# Editing a Minibinder Against a Sigma Factor Region 4 Protein

The target is an RNA polymerase sigma factor 70 region 4 type 2 domain-containing protein from Cytophagales.

Target sequence: MSDLQPILNVSVSEEELWSKVQQGDKDAFGEVYKAFFTDLYKYGMTIEPDEVIVGDAIQELFVDIWMYRKNLNDIQHLKYYLLKSLRSKIYRMIKKSKKAHHSEQQYAQFEIQFMASQEEVIIEKDRKKSDDRQVVNLINKLPQQQREAIMLIFFEGKTYEETSSIMSKSIQAIYTLVSRGVASLKKEFRKKH

Starting binder, the first template: MSEKEVFKILKDLFQWFKKYYGVNERISSRAESTLEAWFSGEYDDETLLRKYLEVRKLVEAAQ

Modelled complex:
Amino acid sequence: MSDLQPILNVSVSEEELWSKVQQGDKDAFGEVYKAFFTDLYKYGMTIEPDEVIVGDAIQELFVDIWMYRKNLNDIQHLKYYLLKSLRSKIYRMIKKSKKAHHSEQQYAQFEIQFMASQEEVIIEKDRKKSDDRQVVNLINKLPQQQREAIMLIFFEGKTYEETSSIMSKSIQAIYTLVSRGVASLKKEFRKKH
Amino acid sequence: MSEKEVFKILKDLFQWFKKYYGVNERISSRAESTLEAWFSGEYDDETLLRKYLEVRKLVEAAQ
Repeated sequence: MSDLQPILNVSVSEEELWSKVQQGDKDAFGEVYKAFFTDLYKYGMTIEPDEVIVGDAIQELFVDIWMYRKNLNDIQHLKYYLLKSLRSKIYRMIKKSKKAHHSEQQYAQFEIQFMASQEEVIIEKDRKKSDDRQVVNLINKLPQQQREAIMLIFFEGKTYEETSSIMSKSIQAIYTLVSRGVASLKKEFRKKH
Repeated sequence: MSEKEVFKILKDLFQWFKKYYGVNERISSRAESTLEAWFSGEYDDETLLRKYLEVRKLVEAAQ
């Protein structure tokens, strides 16, 4: 109990925390996990609303960080690096899942799974308030890359440059995804008239 | 207003909605309703700006 201060009370920058992890500090590693898990989980669920896939991706991410900690030298913003890596792992896991389904004429099965996932839009608490937030609900129905760009820019507060690096797309491509997503939201919102 | 200027306003409104949800419902509710009115076409860009500035005043007062 008295051996650790809450992470918010520690005057340690993300760079200092990451440097300690690179040096093999297991307490620093535990601090990274605790500090970022909720944000990683929320972001992962915006990519793929599947708790098992997102949980497994986060677990694999932290195993990789520990195993390869000495080789990760260019991380200036630890949270930013974690988001980029998680996205990559989730996409890989989605791709493996889709391949397994394709071998058995999975088009109908894919549509059923996709429709069920769309109905389980994640809002932390009050489901009634979640049901009343039409803009957020429509964002979750956008094509995946548009949704990710919008979530990173508008909800996570990333710059276009940061989002470009996270999604491995040019800044112009990110702007196009955001612009298309905004246009799609306007179109969908107005259909309810 | 340019598309980039509109997107800057949208970003702030989404950020305030997220930050104040369950914390300050006056701010979060007004941010959300402003976004919905703009997406639905009820607000043009000029009205969006005016409403955004009202929400910004609430945010500044809450600090």

All structures and effects on binding described here are computed predictions, not measurements.

## 1. K4T, K18D, S40W

Binder K4 rests on target Y175, and S40 on target F189. K18 forms a salt bridge with target E156 and hydrogen-bonds to the F155 backbone.

The mutant scores below the template, which stays. W40 adds packing against target R190 and H193, but T4 only grazes Y175, and binder Q15 loses its hydrogen bonds. D18 pairs with target K42 instead of E156 and lies near the like-charged target D39. The disrupted polar contacts may outweigh the extra packing.

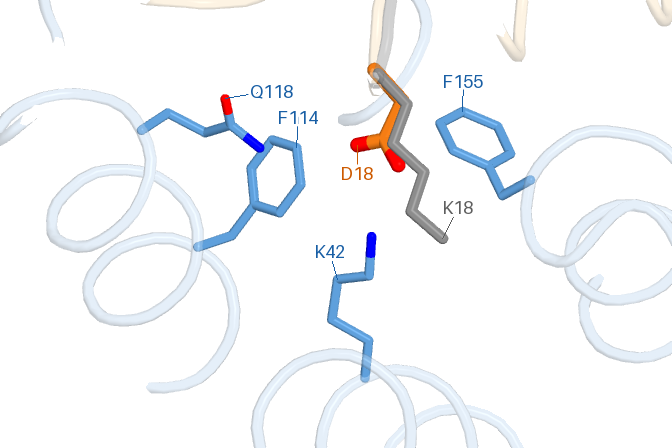
K18D near target K42 and F155, with the old binder laid onto the new pose (old side chain gray, new orange, target residues blue). The close-ups each come from a single predicted structure, whose polar contacts are dashed; a bond that most other predictions lack is treated as absent in the text.

## 2. L10R, Q15R, Y21R

Binder L10 touches target F154, Q15 hydrogen-bonds to the target backbone at F154 and F155, and the loop residue Y21 leans on target R133.

The mutant comes out far behind in the prediction and is dropped. It has no reliable placement, so contacts cannot explain the result. Charge beside the nonpolar F154 and repulsion from R133 are both plausible costs.

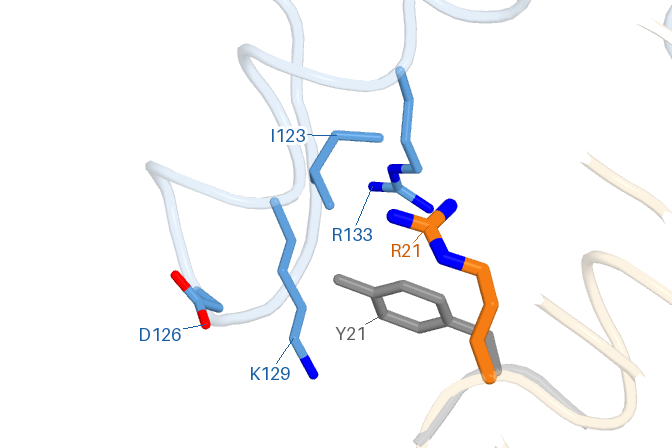
Y21R, laid onto the earlier design's pose, with target D126, K129 and R133.

## 3. Q15E, E25F

Binder Q15, in helix 1, bonds to the backbone of target F154 and F155. E25, in helix 2, has no lasting partner on the target.

This pair scores far below the template and is discarded. The binding geometry is uncertain, but glutamate lacks glutamine's amide donor and would be expected to suit backbone carbonyls poorly.

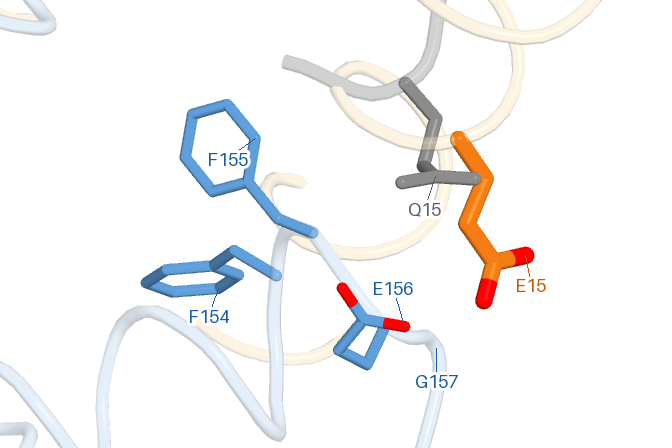
Q15E beside target F154, F155, E156 and G157.

## 4. K11Y, Q15T, Y21E

Binder K11 lies along target F154 and G157 and hydrogen-bonds to the K158 backbone. Q15 bonds to the neighboring target backbone, and Y21 contacts target R133.

The edits are predicted to destabilize the complex greatly, and the template stands. No dependable structure emerges. Threonine may be too short to replace glutamine, and a rigid tyrosine may be unable to follow lysine's path.

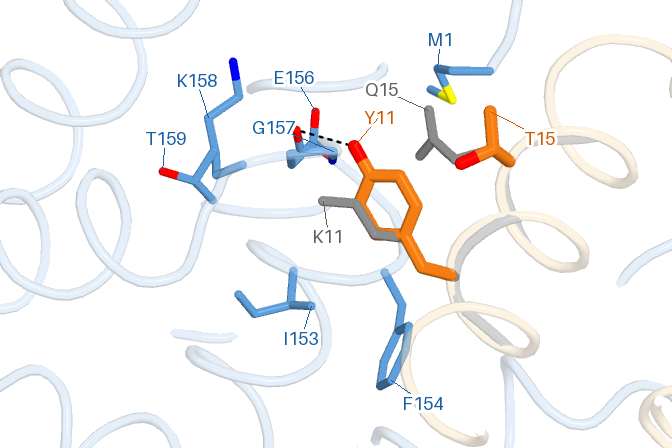
K11Y and Q15T with target F154, E156, G157 and K158.

## 5. E3A, F39L, S40W

Binder E3 hydrogen-bonds to target Y175 and S179. In helix 2, F39 nestles among target V135, V182, L185, K186 and F189, while S40 touches F189.

The prediction puts this mutant far behind, and it is set aside. Its position on the target is unresolved. Alanine cannot make the side-chain hydrogen bonds of E3, though that cost cannot be separated from the other edits.

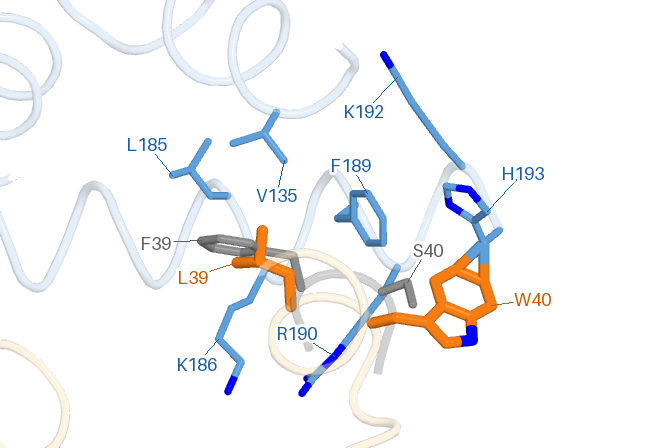
F39L and S40W among target V135, L185, F189, R190 and H193.

## 6. F7P, K18E, Y21I

Binder F7 lies against a target helix at Y175, V178, S179 and V182. K18 pairs with target E156, and Y21 meets target R133.

The mutant scores far below the template and is not kept. With no trustworthy pose, only general chemistry offers reasons: proline removes the aromatic ring and probably distorts helix 1, while E18 would face another acid.

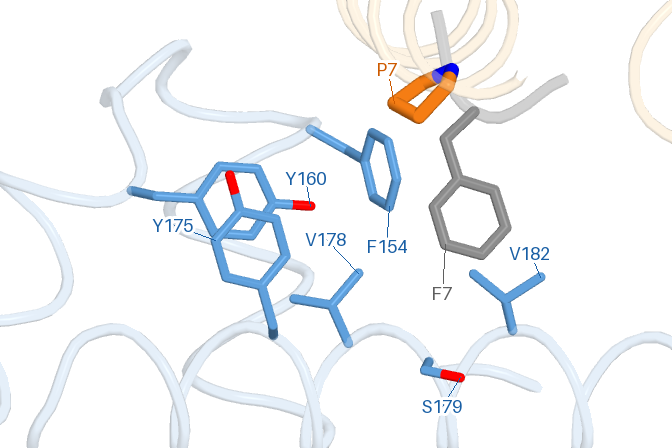
F7P opposite target Y175, V178, S179 and V182.

## 7. E32Y, F39L

Both edits fall in helix 2. Binder E32 makes no consistent target contact, whereas F39 touches target V135, V182, L185, K186 and F189.

The mutant comes out ahead in the prediction and becomes the template, carrying both edits forward. Y32 settles against target R133 and V135 and hydrogen-bonds to the V135 backbone. L39 keeps the old contacts except V182. The new foothold at position 32 is a likely source of the gain, although neither edit is tested alone.

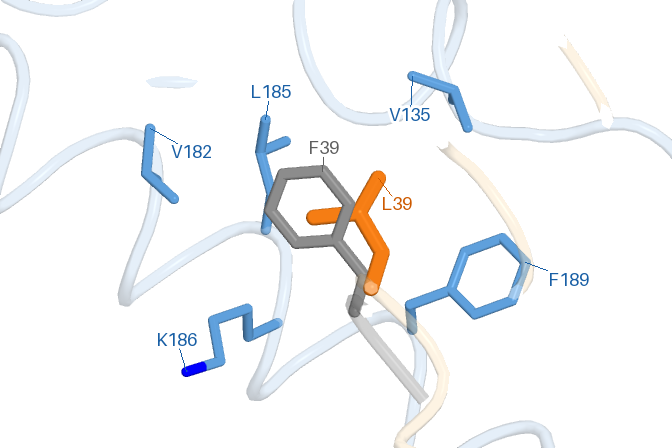
F39L amid target V135, V182, L185, K186 and F189.

## 8. F7Q, Y21L, L39F

Binder F7 covers target Y175, V178, S179 and V182. In this template Y21 rests on target K129, and L39 occupies the patch around target L185.

The combination is predicted to destabilize the complex, so the template remains. Q7 gains a hydrogen bond to target Y160 but packs only against V178, and L21 merely brushes target V121. F39 touches the same residues as leucine. Reduced packing at positions 7 and 21 is the probable cost.

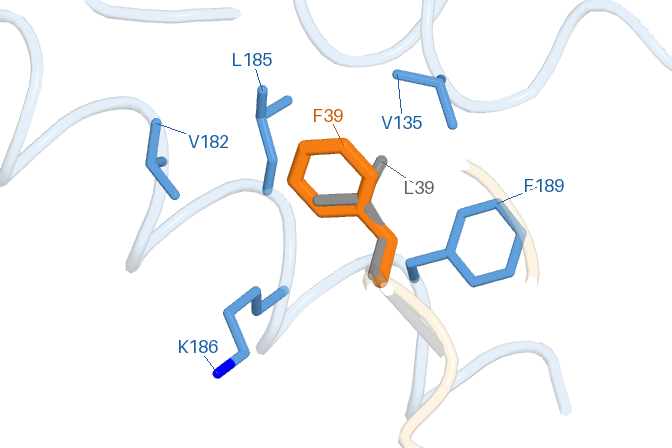
L39F with target V135, L185, K186 and F189.

## 9. K4Q, F7L

Binder K4 and F7, a helical turn apart, share target Y175. F7 also reaches target V178, S179 and V182.

This mutant scores below the template and is dropped. Q4 still touches Y175, and L7 keeps all but S179, while binder E3 stops packing against Y175. Leucine preserves the nonpolar character but may cover this surface less well than a flat ring.

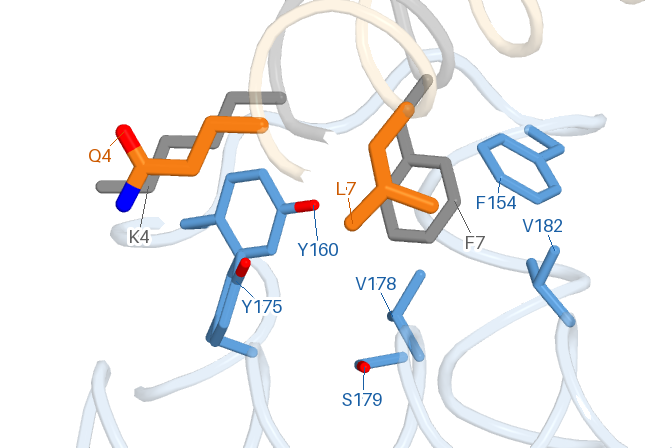
F7L and K4Q near target Y175, V178, S179 and V182.

## 10. K11F, F14L

Binder K11 contacts target F154, G157 and the K158 backbone. F14 sits in a hydrophobic cluster of target V135, I139, F154 and F155.

A large destabilization is predicted, and neither edit is kept. The binder cannot be placed with confidence. Phenylalanine cannot supply lysine's side-chain hydrogen bond, and leucine may underfill the cluster; either could contribute.

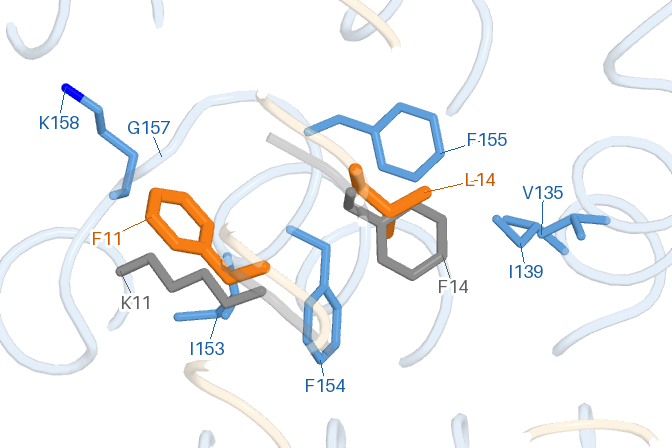
K11F and F14L with target V135, I139, F154, F155 and K158.

## 11. F17W, E36V, K51E

In the current template, neither binder F17 in helix 1 nor K51 in helix 3 holds a steady target contact. E36 lies against target F189.

The edits are predicted to stabilize the complex, and all three enter the template. W17 reaches target D132 and F155, and binder Y32 also gains contact with D132. V36 stays on F189, while E51 has no regular target partner. The larger indole plausibly fills a gap, and valine may suit an aromatic neighbor better than glutamate does, but their shares are unknown.

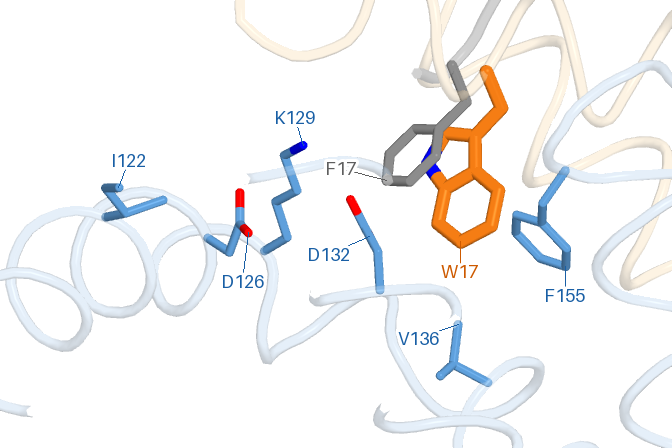
F17W near target K129, D132, V136 and F155.

## 12. F7L, W17Y

Binder F7 spans the target helix from Y175 to V182, and W17 bridges target D132 and F155.

The mutant falls behind in the prediction, leaving the template unchanged. L7 again misses target S179, and Y17 makes no persistent contact. Binder L10 and K11 pick up target V182 and I153 respectively, apparently too little to compensate for two smaller side chains.

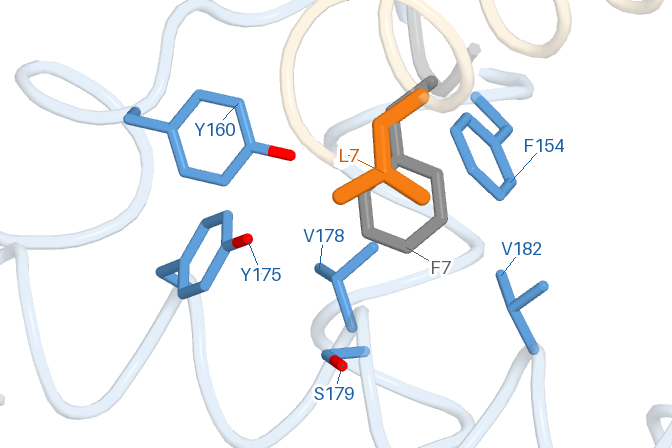
F7L facing target Y175, V178, S179 and V182.

## 13. K11N, Y21E

Binder K11 runs past target F154 and G157 to the K158 backbone. Y21 now lies against target K129 and D132 and hydrogen-bonds to the K129 backbone.

The pair scores below the template and is discarded. N11 retains only F154, and E21 scarcely reaches target S130. Binder W17 and Y32 exchange target D132 for R133. Both edited positions lose a hydrogen bond to the target backbone, which probably contributes to the decline.

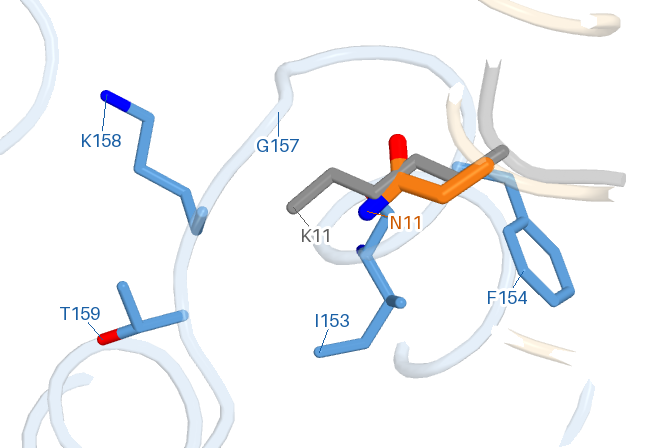
K11N beside target F154, G157 and K158.

## 14. K8A, W17Y, L39F

Binder K8 has no stable target contact. W17 touches target D132 and F155, and L39 touches target L185, K186 and F189.

In the prediction this mutant comes out behind, and the template is retained. A8 remains unengaged, F39 adds target V182, and Y17 again loses the tryptophan's contacts. That repeated loss suggests that the indole's reach matters, although other edits accompany W17Y both times.

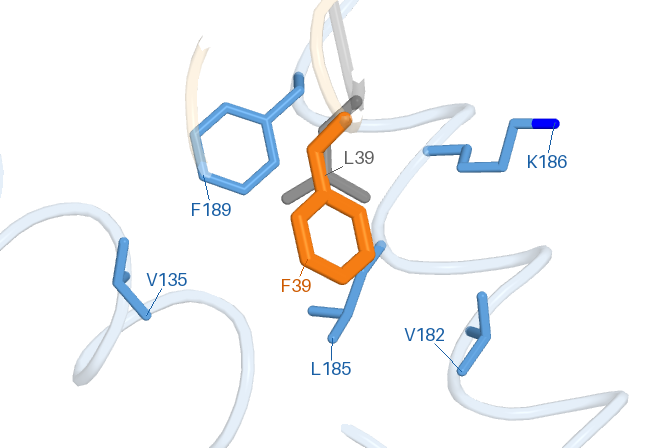
L39F against target V182, L185, K186 and F189.

## 15. F7Q, K11S

Binder F7 lies over target Y175, V178, S179 and V182. One turn along, K11 engages target F154, G157 and K158.

The mutant scores far below the template and is not carried forward. Q7 hydrogen-bonds to target Y160, and S11 to the target I153 backbone, but the binder shifts and its Q15 loses its bonds to target F154 and F155. The new hydrogen bonds seem a poor exchange for the original seating of helix 1.

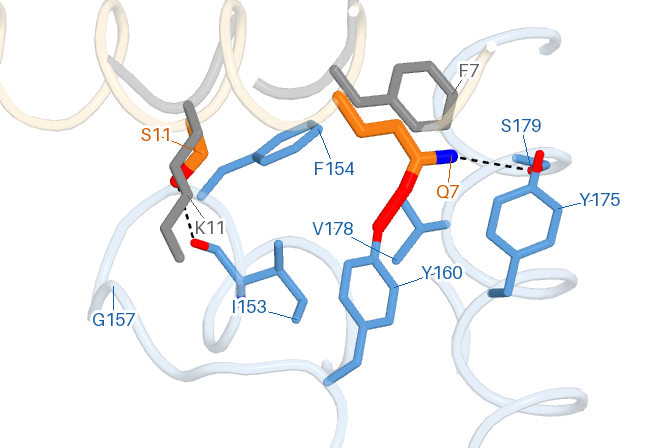
F7Q and K11S with target I153, F154, Y160, Y175 and V178.

## 16. V36E, W38Y

In helix 2, binder V36 touches target F189, and W38 rests across target V182 and K186.

These edits are predicted to destabilize the complex and are dropped. E36 still meets F189. Y38 gains a hydrogen bond to K186 but gives up V182, while binder L39 loses K186 and W17 loses target D132. Thinner nonpolar coverage may be responsible, as may the charge restored at position 36.

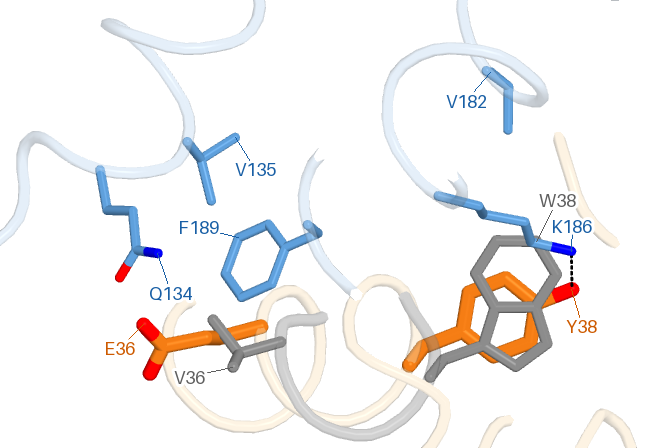
W38Y and V36E near target V182, K186 and F189.

## 17. K11I, Y21F

Binder K11 and Y21 hydrogen-bond to the target backbone, at K158 and K129 respectively, and each also packs against nearby target residues.

The mutant scores below the template, which stays in place. I11 contacts target I153 and F154, and F21 keeps K129 but loses target D132. Neither hydrogen bond survives, suggesting that the lysine amine and tyrosine hydroxyl offer something that nonpolar contact does not replace.

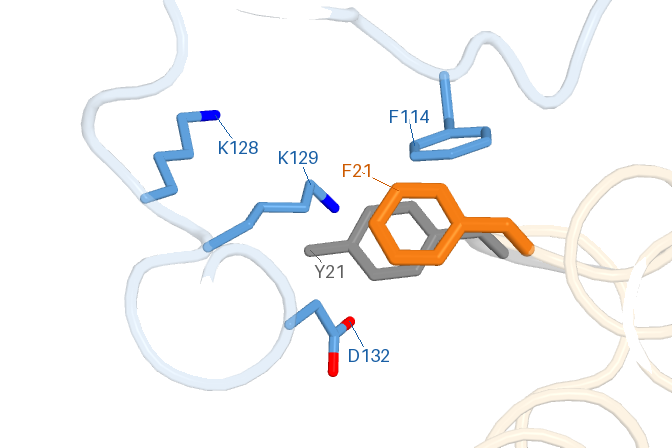
Y21F beside target K128, K129 and D132.

## 18. K4P, F7H, R26E

Binder K4 and F7 both touch target Y175, with F7 extending to V178, S179 and V182. R26, in helix 2, has no sustained target contact.

The prediction places this mutant behind, and the template holds. H7 loses Y175, P4 only skims it, and binder E3 no longer packs against it. E26 remains without a target partner. Weaker packing around Y175 is a likely cause, perhaps compounded by proline near the start of helix 1.

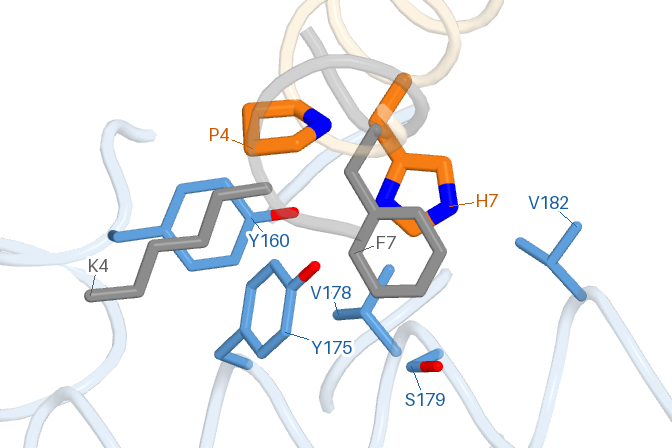
F7H and K4P with target Y175, V178, S179 and V182.

## What the target favors

The best design is mutant 11, which carries F17W, E32Y, E36V, F39L and K51E. It scores far above the starting binder, and its interface is predicted with confidence.

Final sequence: MSEKEVFKILKDLFQWWKKYYGVNERISSRAYSTLVAWLSGEYDDETLLREYLEVRKLVEAAQ

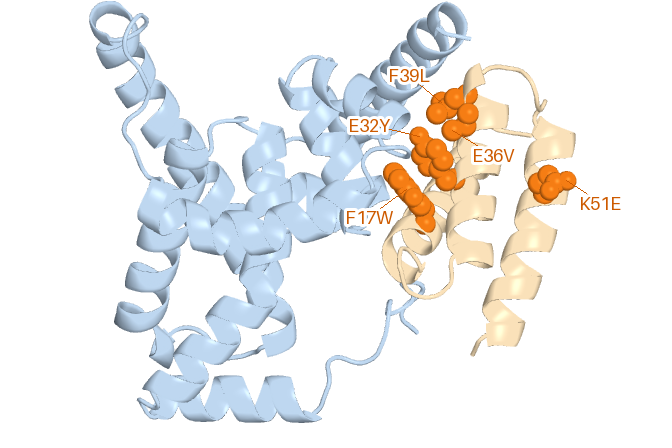
The whole final complex, with the target pale blue, the binder pale orange and side chains that differ from the start as orange spheres.

Every mutant combines several edits, so preferences at single positions are inferences. The predictions favor large aromatic side chains along binder helix 1: F7 on the target helix from Y175 to V182, F14 against target V135, F154 and F155, and W17 reaching target D132 and F155.

Around them, they favor polar groups with enough reach to form specific bonds. Binder K11, Q15 and K18 engage the target backbone between F154 and K158, with K18 also pairing with target E156. Binder E3 bonds to target Y175 and S179, and Y21 to the target K129 backbone.

On helix 2, the favored combination is tyrosine at 32 against target V135, with nonpolar V36, W38 and L39 covering the target surface from V182 to F189.

The predictions disfavor mutants that shrink the aromatics at 7, 14, 17 or 38, put acids at 15 or 18, replace K11 or Y21, or introduce proline into helix 1. New hydrogen bonds that come at the expense of packing, as with Q7 and Y38, appear only in mutants predicted to bind less well.